Researcher: A phenylalanine in a loop stands out at this site, just past a helix and ahead of a strand. The target is 2-amino-4-hydroxy-6-hydroxymethyldihydropteridine pyrophosphokinase from Spirochaetota, and the binder is a nanobody, numbered sequentially along its chain.

Target: MKSNIIEILLILGSSKENGDQIIKNASIEISKYFFIKKQTKIVKTSSYQVDYTTFFYNQAIVIESNFSVHSILKRMQKIERSFGQKKKNQFWGDRILDIDIIFVGELLYYDSTINIPHEGIYSRQYIKDFINEIGWKNEKFQ

Starting nanobody: EVQLVESGGGLVQAGGSLRLSCVASGITISNNPLAWYRQPPGNERDWVATISDQGIAYADSVKGRFTVSRDNAKNTLYLQMNSLEPEDTATYYCWDLDSNIWGQGTLVTVSS

Predicted structure:
């Protein structure tokens, strides 16, 4: 029997113009620490405004890990920070990369820093769509 | 259809060297992110090295001993392994990020 390897569902996101390349580079970085078991295609969504069109890119991936939830969170936050930064100080700008942890196996875990499962699994359609597309099975959250 | 085929594995004494090849078909490797992984007997796959348009990165355990290169004319990724140790014993896999396709693997056994 292998050591306690658990599958983790992540959703990567970027609202930048080159968001597809940003998500691909994020997957390269994640692959250095985790085996990537499955991935969806990158999905491009547009939002039409009065004066402009905004694009958002997302991809779901399934990784394997034997690390604790908090270790996984810290690694993902470190990767996010390596892609996105505030301009020199307190001027907040758009995040370059978001990595959302959606499921960690069948774990239910809630503290001040993380909710597992992700709070959007019942309310955000794009999360539901990725759960279905990647074939994620979770008997507790059907 | 994307295919990756590893070769060059075998039995080698500690301190020795081997060169692994990964020949690709169905893709042109010059721009694709490619990686080497290894799976020691009875263990999970571990990342070894990645080559991409961002450069080449190595796992700490192989840094300075292993070198990745690619030959675009032969559509082939290489892993030069020097100063081999018994801990390097594993099946070595080539992986293409874009297609998520793995090779079949090539076994490397390092004897003491």
């Amino acid at each position: 029997m292998k050591s306690n390897i658990i599958e983790i569902l992540l959703i990567l996101g970027s609202s930048k113009e080159n968001g597809d390349q940003i998500i691909k580079n994020a997957s390269i970085e994640i692959s250095k620490y985790f085996f990537i078991k499955k991935q969806t295609k990158i999905v491009k969504t547009s939002s039409y405004q009065v004066d402009y069109t905004t694009f958002f890119y997302n991809q779901a991936i399934v990784i394997e890990s034997n690390f604790s939830v908090h270790s996984i969170l810290k690694r993902m936050q470190k990767i996010e920070r390596s892609f996105g930064q505030k301009k020199k100080n307190q001027f907040w700008g758009d995040r370059i990369l978001d990595i959302d942890i959606i499921f960690v196996g069948e774990l239910l875990y809630y503290d001040s820093t993380i909710n597992i499962p992700h709070e959007g699994i019942y309310s955000r359609q794009y999360i539901k769509d990725f759960i279905n597309e990647i074939g994620w099975k979770n008997e507790k959250f059907q | 259809e994307v295919q990756l085929v590893e070769s060059g594995g075998g039995l080698v004494q500690a301190g020795g060297s081997l060169r692994l090849s990964c020949v690709a078909s169905g893709i042109t490797i010059s721009n694709n992110p490619l990686a080497w992984y290894r799976q020691p007997p009875g263990n999970e796959r571990d990342w070894v090295a990645t080559i991409s348009d961002q450069g080449i990165a190595y796992a700490d355990s192989v840094k300075g001993r292993f070198t990745v290169s690619r030959d675009n004319a032969k559509n082939t990724l290489y892993l030069q392994m020097n100063s081999l140790e018994p801990e390097d014993t594993a099946t070595y896999y080539c992986w293409d990020l874009d297609s998520n396709i793995w090779g079949q693997g090539t076994l490397v056994t390092v004897s003491s």

How do they meet?

Modeller: Every structure and effect on binding here is computed, not measured. That phenylalanine, F35, lies against the nanobody's framework residues R45 and W102. The nanobody's Y37 hydrogen-bonds to the backbone of target S31, while W47 rests against target K32, and W95 against target S31 and I36.

Researcher: What do the replacements T50R and Q54L do in CDR2?

Modeller: Predicted binding is greatly reduced. T50 only grazes target I28, and Q54 rests on target N25. The candidate has no reliable placement, so its new contacts are unknown.

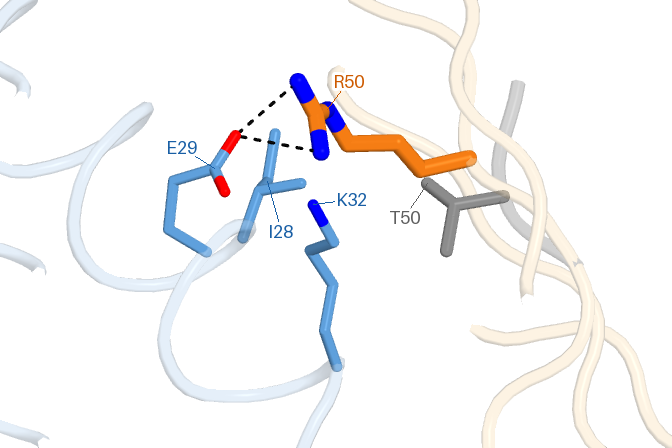
T50R near target I28, E29 and K32, with the old side chain gray, the new one orange and target residues blue. Only one of the repeated predictions is pictured each time, with dashes for its possible hydrogen bonds; the description keeps to bonds found in a majority of the models.

Researcher: And Q54D with N100G?

Modeller: This candidate ranks lower. Glycine removes the CDR3 side chain that lies against target Q39, and aspartate shortens the one reaching target N25. With the pose uncertain, neither can be singled out.

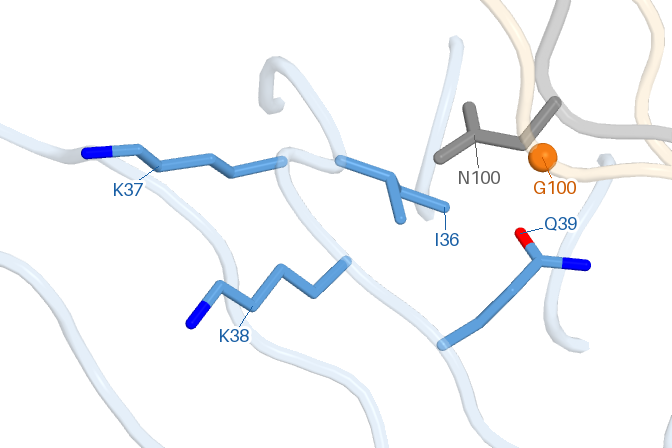
N100G beside target I36, K37, K38 and Q39.

Researcher: How about P33I and D98Q?

Modeller: Predicted affinity is lower. P33, in CDR1, nestles against K24 and I28 of the target helix, and D98, in CDR3, forms a salt bridge with that lysine. The replacements remove a rigid ring and a charge, but yield no dependable model of the complex.

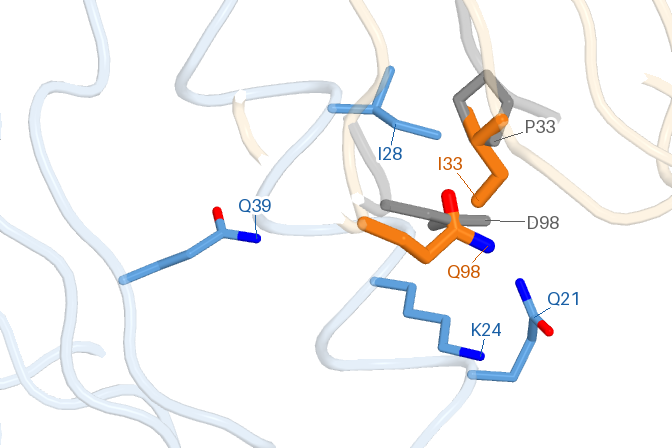
P33I and D98Q with target Q21, K24, I28 and Q39.

Researcher: What about T50S with L97I?

Modeller: The pair is predicted to be strongly deleterious. L97, in CDR3, touches target S27 and I28 while its backbone hydrogen-bonds to target Q39. Isoleucine branches closer to the backbone and might disturb that fit, though the pose is unresolved and T50 also loses a methyl group.

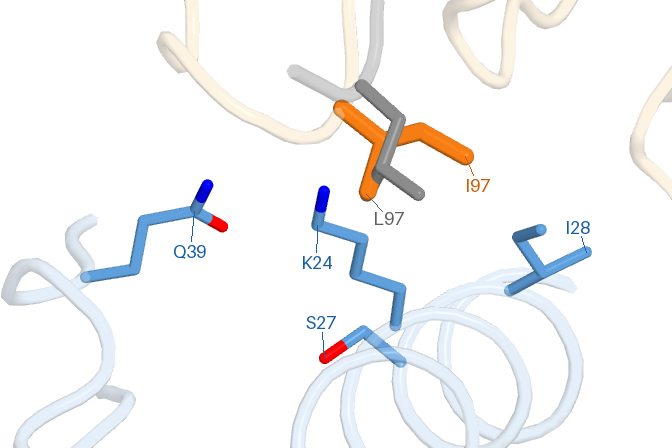
L97I among target K24, S27, I28 and Q39.

Researcher: And L97M, together with D53G?

Modeller: It is predicted to bind worse. D53, in CDR2, only brushes target Q21 and N25, and glycine could loosen its loop. Methionine keeps position 97 hydrophobic but changes its shape. Where either settles is unclear.

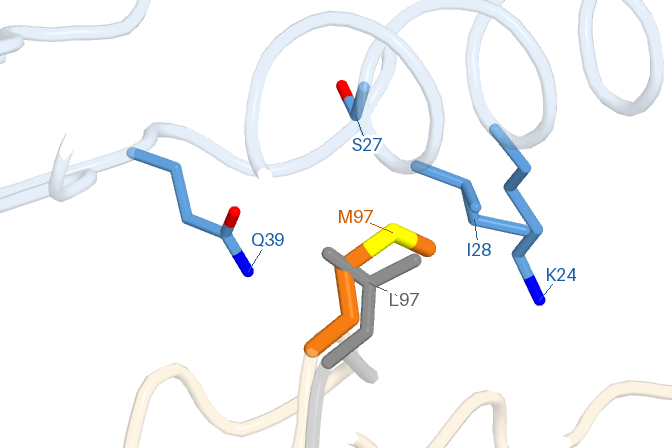
L97M with target K24, S27, I28 and Q39.

Researcher: What follows from P33T and D98N?

Modeller: Predicted affinity is much lower. Both neighbours of target K24 change again, with a polar side chain replacing proline and an amide replacing the acid. No trustworthy pose shows which matters.

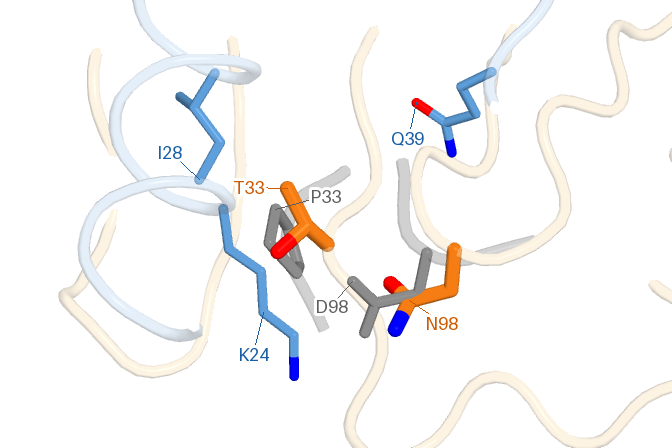
P33T and D98N near target K24, I28 and Q39.

Researcher: How does S52K with L97I fare?

Modeller: It ranks far lower, with no settled binding position. S52, in CDR2, lightly touches target I28, a hydrophobic partner ill-suited to lysine's charge. L97I is shared with an earlier steep drop, which makes it suspect, but it never appears alone.

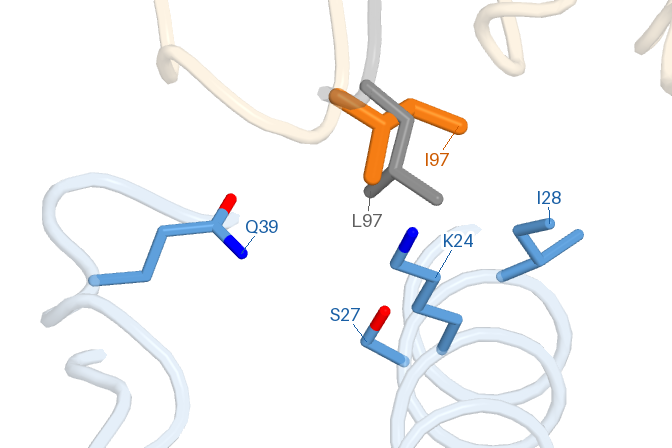
L97I facing target K24, S27, I28 and Q39.

Researcher: And Q54V with N100S?

Modeller: Predicted binding is reduced. V54 loses glutamine's contact with target N25 and finds no consistent partner. S100 merely skims target I36, K37 and Q39, where asparagine sits against Q39. Both side chains may be too short to fill their places.

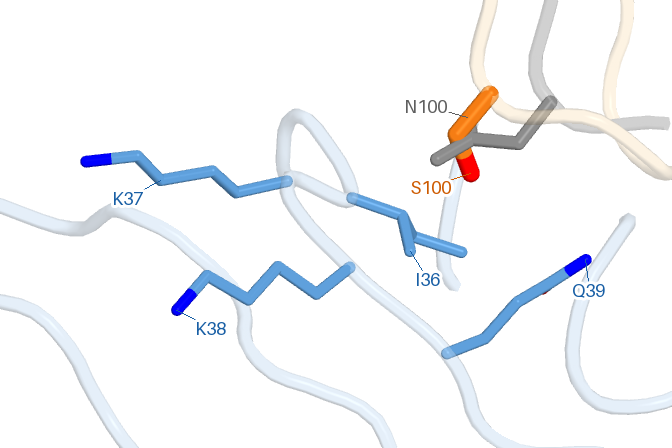
N100S alongside target I36, K37, K38 and Q39.

Researcher: What about P33R and S52D?

Modeller: That candidate is predicted to bind far worse. Its placement is uncertain, but in the starting arrangement arginine would bring positive charge near target K24, and aspartate would put a charge near hydrophobic target I28. Either could be costly.

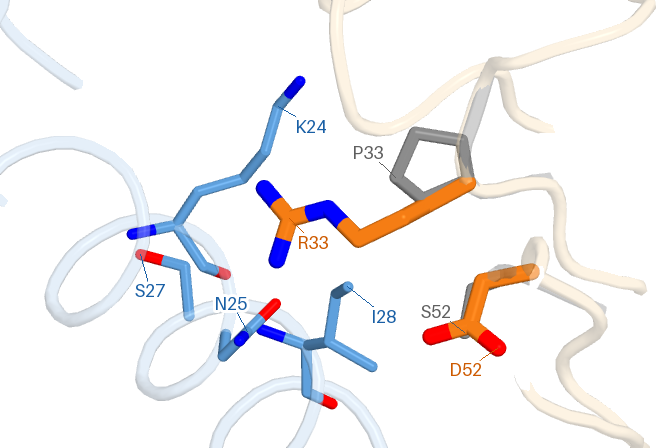
P33R and S52D laid onto the earlier design's pose, with target K24, N25, S27 and I28.

Researcher: And S52Y plus Q54T?

Modeller: Predicted binding is sharply reduced. Tyrosine may crowd the spot where serine just meets target I28, and threonine may fall short of target N25. Both are inferences, since no convincing pose emerges.

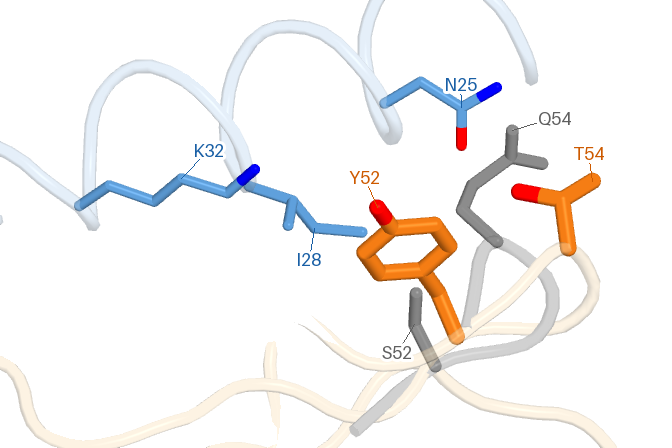
S52Y and Q54T with target N25, I28 and K32.

Researcher: What happens when T50R is paired with D98N?

Modeller: It ranks far lower, as do the earlier candidates containing either one. A long, positive arginine replaces the small threonine by target I28, and the charge pairing with target K24 goes. The complex is too uncertain to divide the blame.

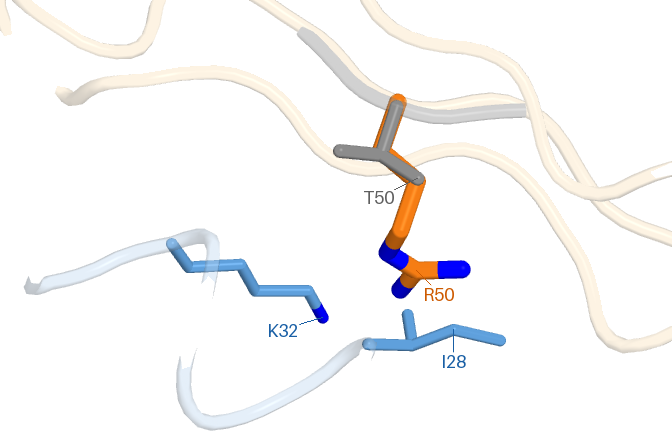
T50R laid onto the earlier design's pose, near target I28 and K32.

Researcher: And D53N with Q54H?

Modeller: These are predicted to be strongly deleterious. The original residues face target Q21 and N25, and both replacements remain polar. With no reliable new pose, the contacts leave so large a drop unexplained.

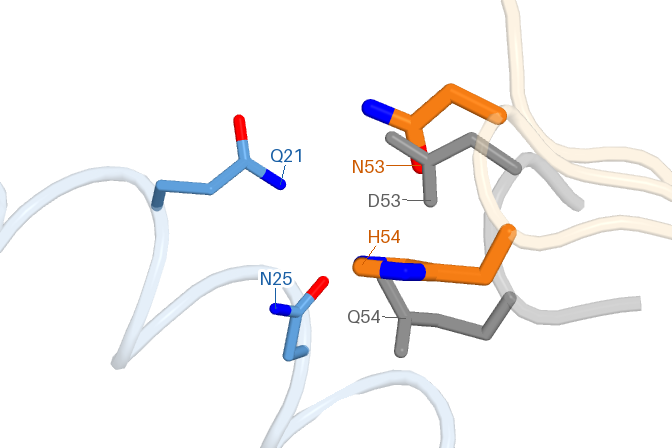
Q54H and D53N beside target Q21 and N25.

Researcher: What do D98G and N100L do?

Modeller: Predicted binding is improved, and this becomes the best design so far. Position 98 gives up its salt bridge with target K24, and the glycine backbone hydrogen-bonds to target Q39. L100 keeps the Q39 contact and extends to target I36 and K38. Elsewhere, the nanobody's Y37 gains contact with target F35, while its E44 stops resting on target I5.

Leucine plausibly suits the isoleucine and the nonpolar stems of the lysine and glutamine, and glycine may help the loop approach the strand. The two replacements share the credit. The salt bridge is evidently dispensable in this combination.

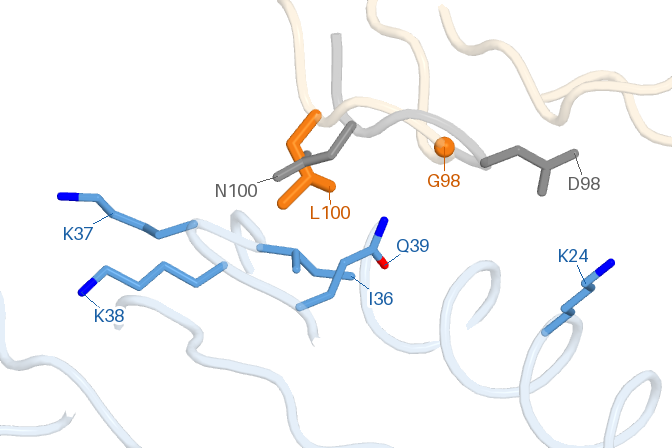
N100L and D98G with target K24, I36, K37, K38 and Q39.

Researcher: On that design, what about Q54E and A57E?

Modeller: Predicted affinity is higher, so both join G98 and L100 in the best design so far. E54 has glutamine's length and stays against target N25. Position 57, also in CDR2, goes from faint contact with target K32 to a salt bridge with it, although the glutamate also nears the like charge of target E29. The bridge may outweigh that repulsion, but its effect is not separated from that of Q54E.

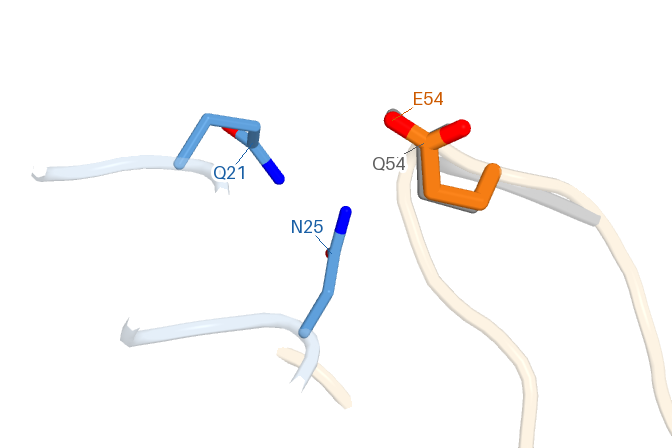
Q54E next to target Q21 and N25.

Researcher: And S52V with L97Y?

Modeller: It ranks far below the best design so far. Tyrosine may be too bulky for leucine's place against target S27 and I28, and valine also enlarges position 52 beside I28. The new contacts cannot be assigned with confidence.

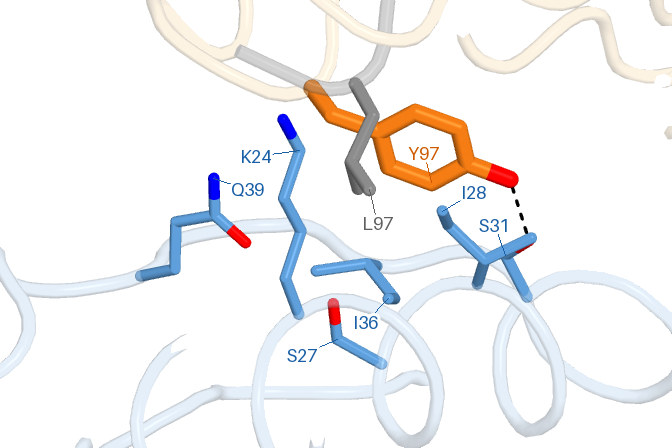
L97Y among target K24, S27, I28, S31, I36 and Q39.

Researcher: How about E54D and G98Q?

Modeller: Predicted affinity is much lower. D54 trades glutamate's packing against target N25 for a hydrogen bond to it, and Q98 keeps the backbone bond to target Q39. The nanobody's Y37, however, loses contact with target F35. A shift in seating could be responsible, and a new hydrogen bond does not guarantee a better interface.

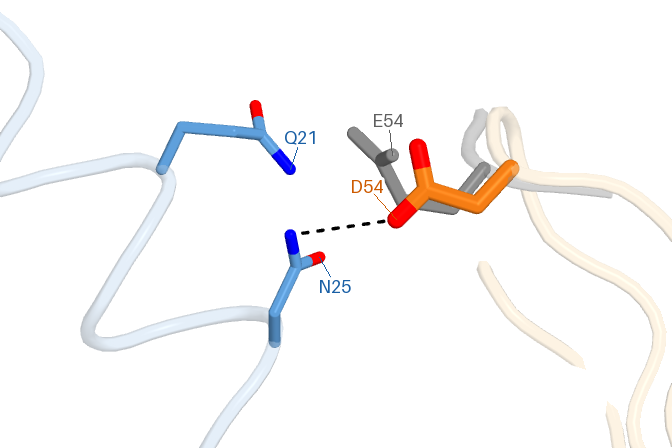
E54D near target Q21 and N25.

Researcher: Which design comes out best overall?

Modeller: The one carrying Q54E, A57E, D98G and N100L. It ranks far higher than the start, and its predicted interface has moderate confidence.

Final nanobody: EVQLVESGGGLVQAGGSLRLSCVASGITISNNPLAWYRQPPGNERDWVATISDEGIEYADSVKGRFTVSRDNAKNTLYLQMNSLEPEDTATYYCWDLGSLIWGQGTLVTVSS

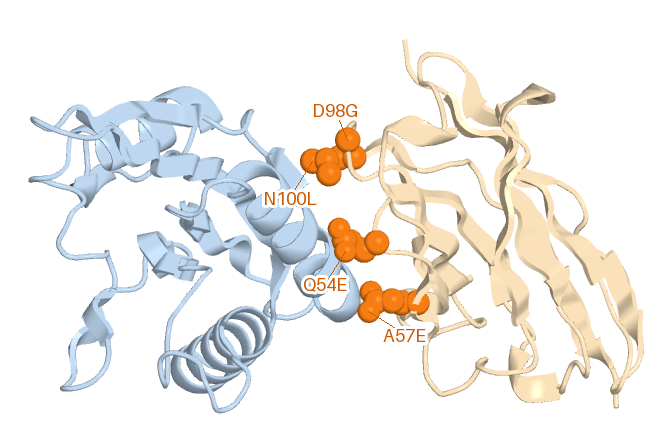
The whole final complex, with the target pale blue, the binder pale orange and side chains differing from the start as orange spheres.

Researcher: What does this target want from a binder?

Modeller: The predictions favor covering the helix, loop and strand together. The nanobody's Y37, R45 and W102 surround target F35, with W47 and W95 nearby, though none of these is varied. Against the target helix, the favored residues are compact P33 and hydrophobic L97, a glutamate-length polar side chain at 54 for target N25, and an acid at 57 for target K32. At the strand, they are G98 with L100, and backbone hydrogen bonds from 97 and 98 to target Q39.

Candidates rank lower when they replace P33 or L97, put bulk or charge at 50 or 52, shorten 54, or shrink 100. Those are changes to avoid, with the caution that every replacement comes paired with another.